The target is a STAS/SEC14 domain-containing protein from Motiliproteus: MLMKLEQSSTGILGFLASGRLTDNDYKNFLIPAVKTAIDESGQVRLLFQLDGFRGWDIQAAWDDLIFGMEINRNVEKIAIVGDSRWEHWVARLVKALTHGEARHFSLDHVDDAWDWLED

The starting binder is a nanobody (VHH), numbered sequentially along its chain: QVQLQESGGGLVQAGGSLRLTCALSERNSGIVELGWFRQPPGKEREFVASLLVRSGGTHYTDSVKGRFTISRDNAENTLYLQMNSLKTEDTAVYYCAAWRLFGNLETNEFDYWGQGTQVTVSS

All structures here are models, and the binding effects estimated from them have not been tested experimentally.

## Mutant 1

How does V32Y/S55T, in the binder's CDR1 and CDR2, compare with the starting design?

Predicted binding is reduced. Val32 packs against target Lys95 and Ala96, while Ser55 only grazes target Thr98. The mutant has no reliable pose, so its contacts are unknown. Tyrosine may be too bulky for the valine's place, but either replacement could be responsible. The starting design remains the incumbent, the best so far.

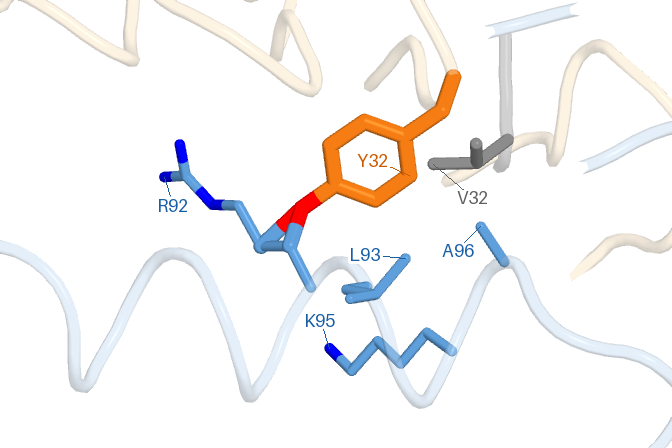
V32Y near target Arg92, Leu93, Lys95 and Ala96, with the old side chain gray, the new one orange and target residues blue. Here and below, any dashes link polar atoms that lie close in one sampled model; the description keeps to bonds found in a majority of the models.

## Mutant 2

What follows from S55E/T107H, in CDR2 and CDR3?

The calculation disfavors the pair. In the incumbent, Ser55 is peripheral, and the backbone of Thr107 hydrogen-bonds to target Arg92. Histidine could make the same bond, though exchanging a branched side chain for a ring might reshape the loop. With no dependable model of the complex, that cannot be separated from the effect of the new charge at 55.

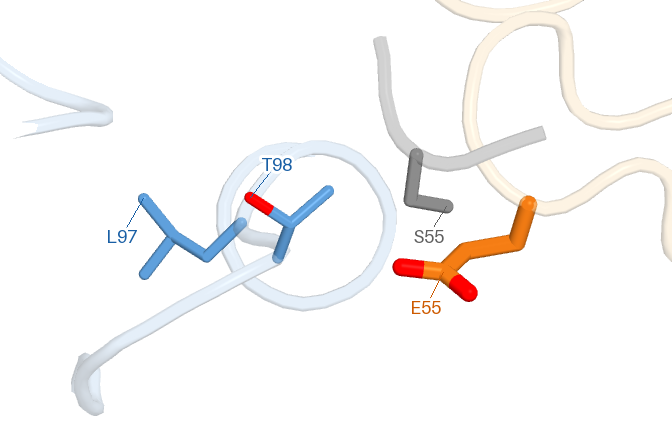
S55E beside target Leu97 and Thr98.

## Mutant 3

What does L52D do in CDR2?

It is predicted to impair binding. Leu52 packs against target Lys95, and although aspartate might seem a natural partner for lysine, the mutant cannot be placed with confidence. Lysine has a long hydrocarbon stem, which leucine probably covers better than a short carboxylate can. Binder Glu33 already supplies a salt bridge to its charged tip.

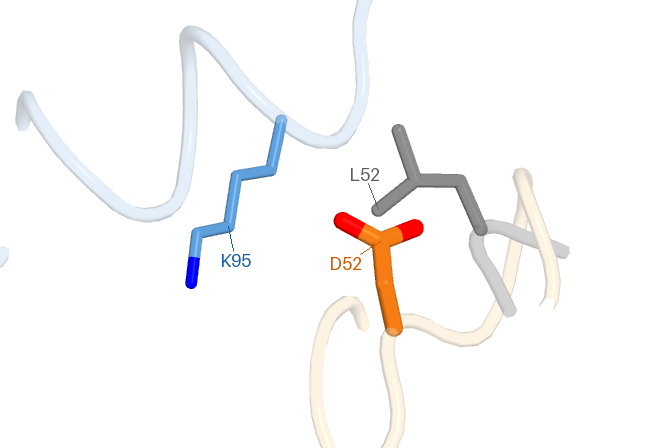
L52D beside target Lys95.

## Mutant 4

How does the CDR3 replacement L101R fare?

It is disfavored by the calculation. Leu101 lies against target Phe67, Trp89, Arg92 and Leu93, and its backbone hydrogen-bonds to Trp89. No convincing pose emerges with arginine. A likely reason is that it brings a long, charged side chain into a largely hydrophobic site, next to a target arginine of like charge.

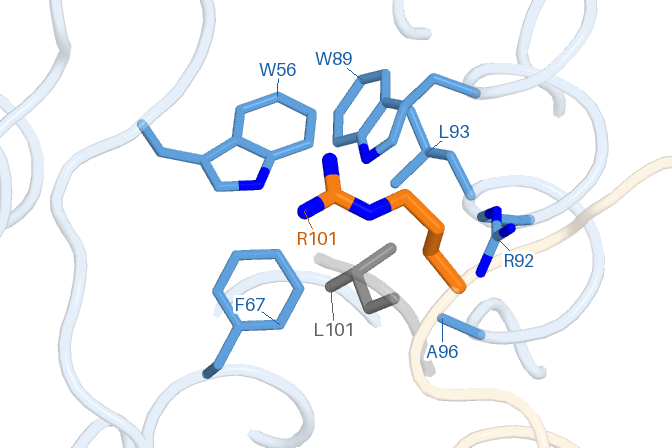
L101R laid onto the earlier design's pose, among target Trp56, Phe67, Trp89, Arg92, Leu93 and Ala96.

## Mutant 5

What happens with R54K/L101I, two conservative replacements in CDR2 and CDR3?

Predicted binding falls, and the binder's position becomes uncertain. Binder Arg54 hydrogen-bonds to the backbone of target Asp64 and packs on Ala96; lysine keeps the charge but offers different bonding geometry. Isoleucine keeps the hydrophobicity of Leu101 but branches nearer the backbone. The site may be sensitive to shape, though neither replacement is isolated.

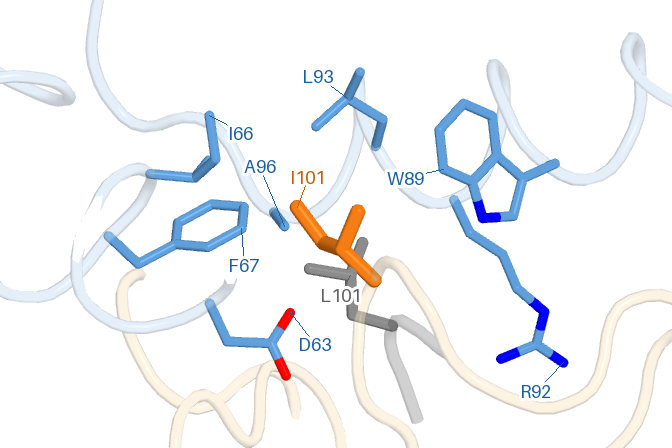
L101I near target Asp63, Ile66, Phe67, Trp89, Arg92 and Leu93.

## Mutant 6

Where does L101R/N108S, both in CDR3, stand against the incumbent?

The calculation disfavors it. Asn108 rests against target His88, and serine would offer that ring less surface, but the modeled complex is too uncertain to show this. Since L101R alone is already unfavorable, it could account for the result. N108S evidently does not rescue it.

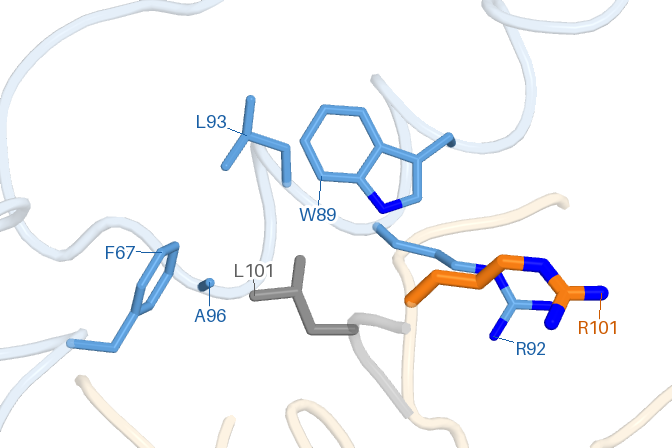
L101R laid onto the earlier design's pose, near target Phe67, Trp89, Arg92, Leu93 and Ala96.

## Mutant 7

What is the effect of W99L in CDR3?

Predicted binding is greatly improved, and this mutant becomes the incumbent. Leu99 packs against target Arg92 and Lys95 just as Trp99 does, while binder Glu109 gains a backbone hydrogen bond to Arg92. The smaller side chain may let the loop settle more comfortably around that arginine, although the contacts alone hardly explain so large a gain.

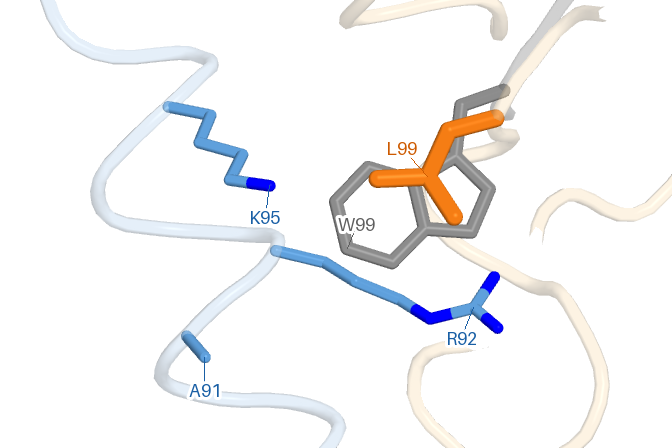
W99L beside target Ala91, Arg92 and Lys95.

## Mutant 8

How does the W99L design respond to F102R/T107I in CDR3?

Predicted binding drops sharply, and no trustworthy pose remains. In the incumbent, Phe102 packs against target Trp56 and Trp89, and the Thr107 backbone bonds to Arg92. Arginine can stack on tryptophan, but burying its charge may cost too much here. Isoleucine also removes the threonine hydroxyl, so the loss cannot be assigned to either replacement.

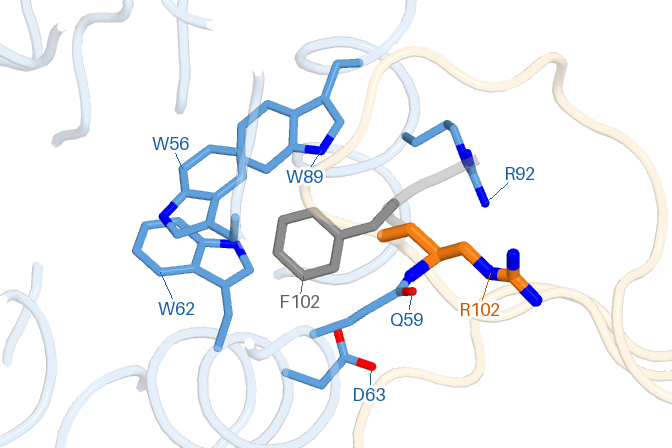
F102R among target Trp56, Gln59, Trp62, Asp63, Trp89 and Arg92.

## Mutant 9

What comes of L52F/E106L, in CDR2 and CDR3?

The pair is predicted to impair binding. Phe52 still packs on target Lys95, as leucine does. Glu106 only brushes target Arg85 and His88, and Leu106 brushes His88 alone. Such small contact changes leave the result unexplained. The ring may fit less well at 52, or the loss of negative charge near Arg85 may go uncompensated.

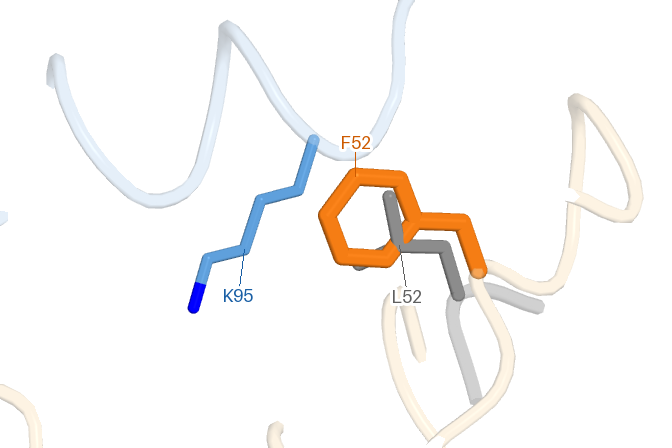
L52F beside target Lys95.

## Mutant 10

How does E106F fare in CDR3?

Predicted binding is essentially unchanged. Phe106 packs against target Arg85 and Trp86, whereas glutamate makes only glancing contact with Arg85 and His88. Binder Phe102 also picks up a contact with target Asp63. The added packing may simply offset the lost charge attraction, and the W99L design stays the incumbent.

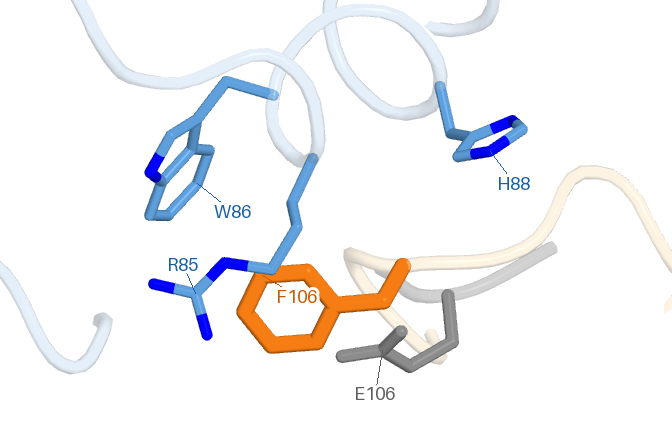
E106F near target Arg85, Trp86 and His88.

## Mutant 11

What does L101Y/F102L do to these neighboring CDR3 positions?

The calculation strongly disfavors it and finds no credible pose. Leu101 fits against target Trp89, Arg92 and Leu93, with Phe102 against Trp56 and Trp89. The mutant in effect reverses the order of aliphatic and aromatic side chains. Tyrosine may crowd the first site while leucine underfills the second, but their contributions cannot be separated.

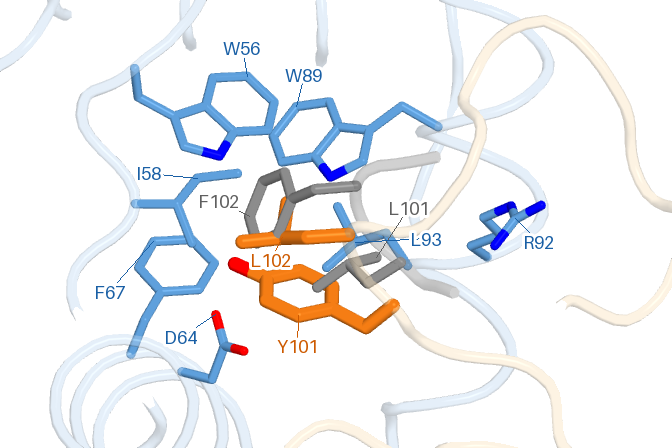
L101Y/F102L with target Trp56, Ile58, Asp64, Phe67, Trp89, Arg92 and Leu93.

## Mutant 12

What is the result of R54Y/L105Y, in CDR2 and CDR3?

It is favored by the calculation, and both replacements join W99L in the new incumbent. Binder Tyr54 keeps the arginine's contact with target Ala96 and adds Phe67. Tyr105 retains the leucine's packing on target Trp86 and Trp89, extends to the target's Arg54, Gly55 and Trp56, and hydrogen-bonds to the backbone of that Arg54. Tyrosine plausibly suits a site where aromatic rings border exposed backbone.

Elsewhere, binder Phe102 gains packing on target Tyr26 and a backbone hydrogen bond to Trp56, and binder Glu106 forms a salt bridge with Arg85. The two tyrosines arrive together, so neither can take sole credit.

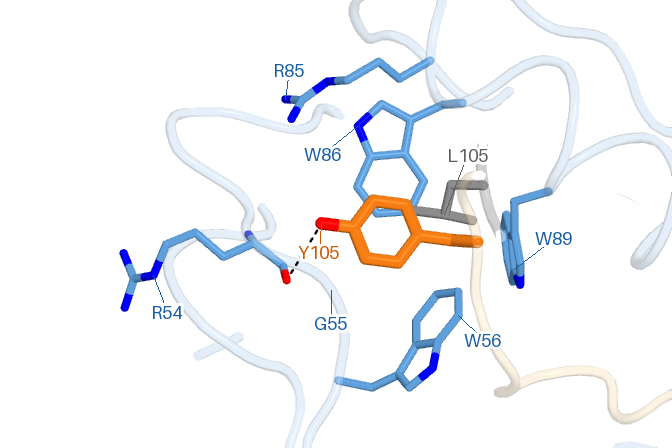
L105Y among target Arg54, Gly55, Trp56, Arg85, Trp86 and Trp89.

## Mutant 13

How does N108D in CDR3 compare with the incumbent?

Predicted binding stays about the same. Asp108 preserves the asparagine's packing on target His88 and adds a hydrogen bond to it, while binder Tyr54 loses contact with target Phe67. These changes may cancel, or the new bond may be worth little in competition with water. The replacement is not retained here.

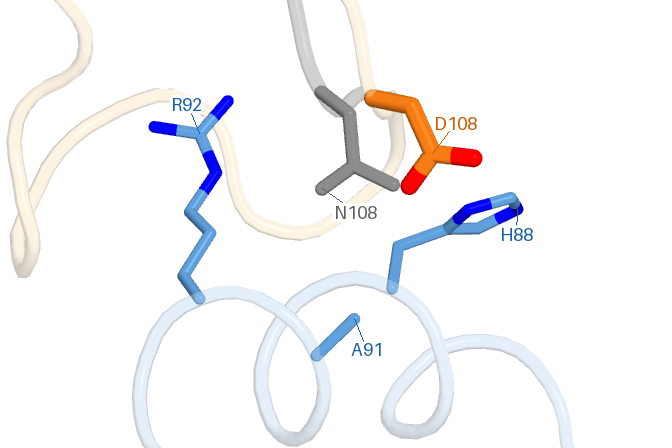
N108D near target His88, Ala91 and Arg92.

## Mutant 14

What follows when CDR3 carries F102L/N104L?

Predicted binding is reduced. Phe102 touches target Tyr26, Trp56, Trp62 and Trp89, whereas Leu102 reaches only Trp56 and Ala61 and loses the backbone bond to Trp56. Asn104 bonds to target Arg92 through its backbone, but Leu104 makes no lasting contact. Binder Tyr105 also slips off Trp56. Lost aromatic packing and an altered loop shape are both plausible causes.

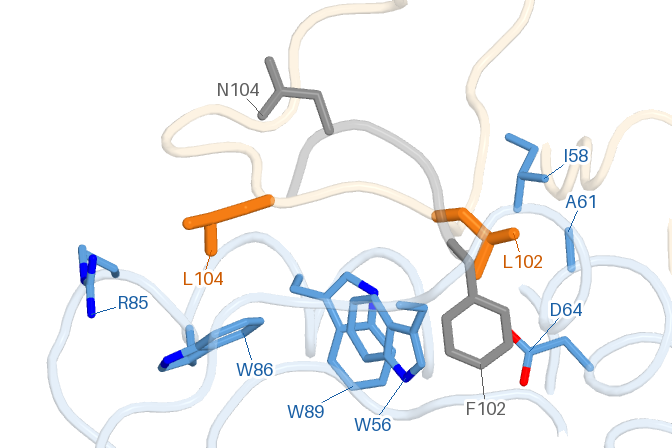
F102L/N104L with target Trp56, Ile58, Ala61, Asp64, Arg85, Trp86 and Trp89.

## Mutant 15

What does R100L do in CDR3?

The calculation shows little difference, and the incumbent stands. Position 100 hydrogen-bonds to target Arg92 through its backbone, which leucine does as readily as arginine. Binder Phe102 loses its contact with target Tyr26 at no evident cost. The positive charge at 100 therefore appears dispensable.

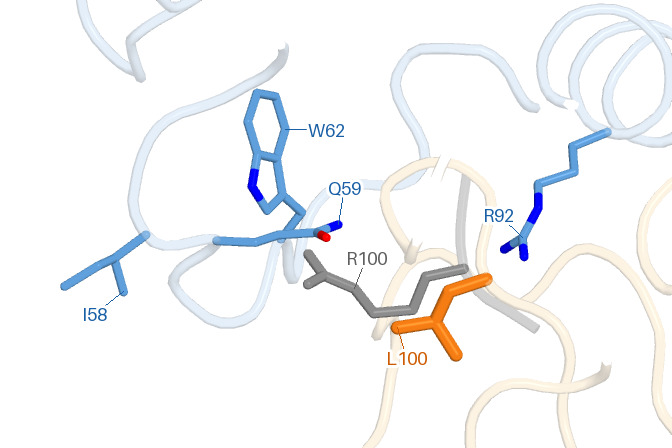
R100L near target Ile58, Gln59, Trp62 and Arg92.

## Mutant 16

What happens when E106F/N108D combines two earlier CDR3 replacements?

Predicted binding is improved, and the incumbent takes on both. Phe106 trades the glutamate's salt bridge with target Arg85 for packing on Arg85 and Trp86, and Asp108 adds a hydrogen bond to His88. Binder Tyr105 now bonds to the backbone of target Trp56, while Phe102 gives up its own bond to Trp56 and its contact with Tyr26.

Each replacement is neutral alone, although E106F is tried alone only before the tyrosines arrive. Aspartate may restore the negative charge that phenylalanine removes, or Phe106 may work better beside Tyr105.

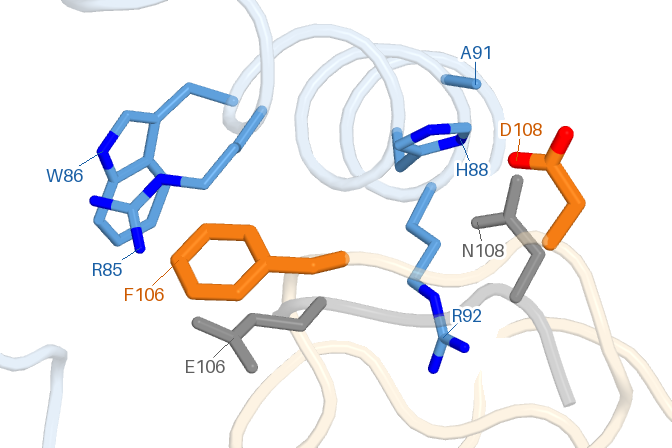
E106F/N108D with target Arg85, Trp86, His88, Ala91 and Arg92.

## Mutant 17

How does R100Y/F106W, both in CDR3, fare?

It is disfavored by the calculation. Tyr100 keeps the backbone bond to target Arg92, but Trp106 merely skims Arg85 and His88 in place of the phenylalanine's packing on Arg85 and Trp86. Binder Tyr105 also loses its bond to the target Trp56 backbone. The larger ring at 106 seems to fit poorly, though a cost from Tyr100 cannot be excluded.

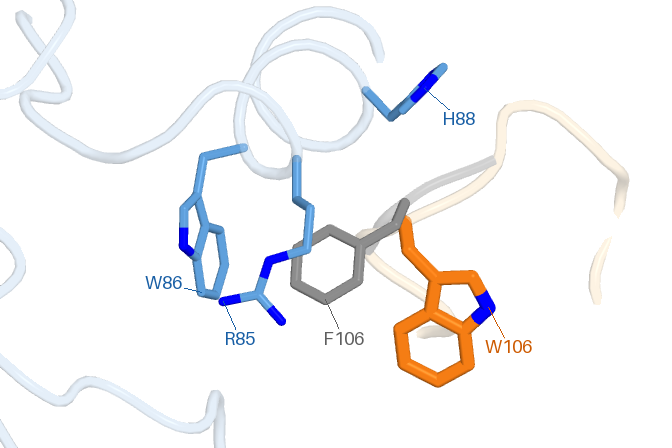
F106W near target Arg85, Trp86 and His88.

## Mutant 18

What is the effect of G30R/Y105F, in CDR1 and CDR3?

Predicted binding is greatly reduced. The Gly30 backbone hydrogen-bonds to target Asp63, but Arg30 holds no stable contact. Phe105 packs on target Trp56, Trp86 and Trp89, yet lacks the tyrosine's bond to the Trp56 backbone and its main-chain bond with Trp89. Binder Phe102 also loses target Ile58, and Phe106 loses Trp86. Either the glycine's flexibility or the tyrosine's hydroxyl may matter, or both.

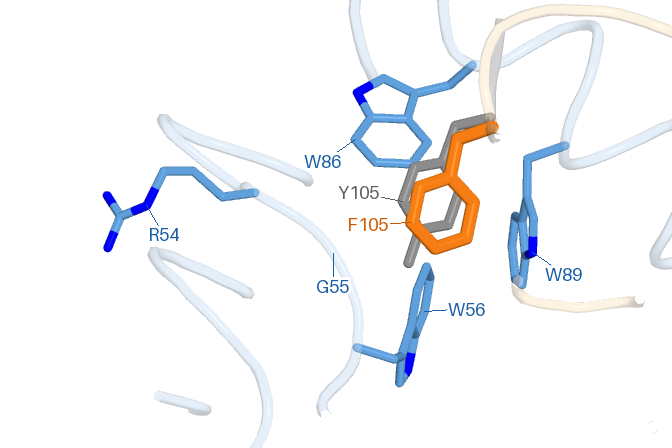
Y105F among target Arg54, Gly55, Trp56, Trp86 and Trp89.

## The resulting design

Mutant 16 is the best overall. It carries R54Y/W99L/L105Y/E106F/N108D, has a confidently modeled interface, and is predicted to bind far better than the starting design.

Its sequence is: QVQLQESGGGLVQAGGSLRLTCALSERNSGIVELGWFRQPPGKEREFVASLLVYSGGTHYTDSVKGRFTISRDNAENTLYLQMNSLKTEDTAVYYCAALRLFGNYFTDEFDYWGQGTQVTVSS

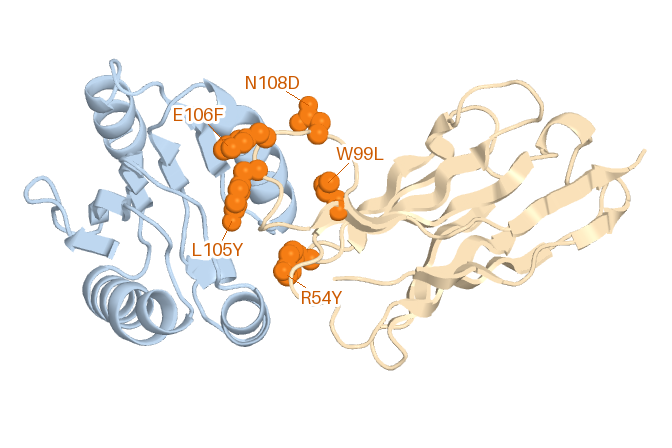
The whole final complex, with the target pale blue, the binder pale orange and side chains that differ from the start as orange spheres.

## What the predictions favor

The predictions favor a CDR3 that covers the target's tryptophans while wrapping around its Arg92. That arginine hydrogen-bonds to the backbones of binder Arg100, Asn104, Thr107 and Glu109 and forms a salt bridge with Asp111, so loop shape probably matters as much as side-chain chemistry. The clearest single gain comes from leucine in place of tryptophan at 99, against target Arg92 and Lys95.

The preferred core has leucine at 101, against target Trp62, Trp89, Arg92 and Leu93, and phenylalanine at 102, against Trp56, Ile58, Gln59, Trp62 and Trp89. Tyrosine at 105 combines packing on target Trp86 and Trp89 with a hydrogen bond to the Trp56 backbone. Phenylalanine at 106 and aspartate at 108 are favored together, meeting target Arg85, Trp86 and His88.

Outside CDR3, binder Val32, Leu52 and Tyr54 cover target Lys95 and Ala96, with Glu33 pairing with the lysine and Tyr54 hydrogen-bonding to Trp62. The backbones of Ser29 and Gly30 bond to target Gln59 and Asp63.

The firmest things to avoid are aspartate at 52 and arginine at 101. Other changes at 101 or 102, tryptophan at 106, arginine at 30 and phenylalanine at 105 also warrant caution, though each is disfavored only as part of a pair. Added contacts alone are no guarantee of better predicted binding.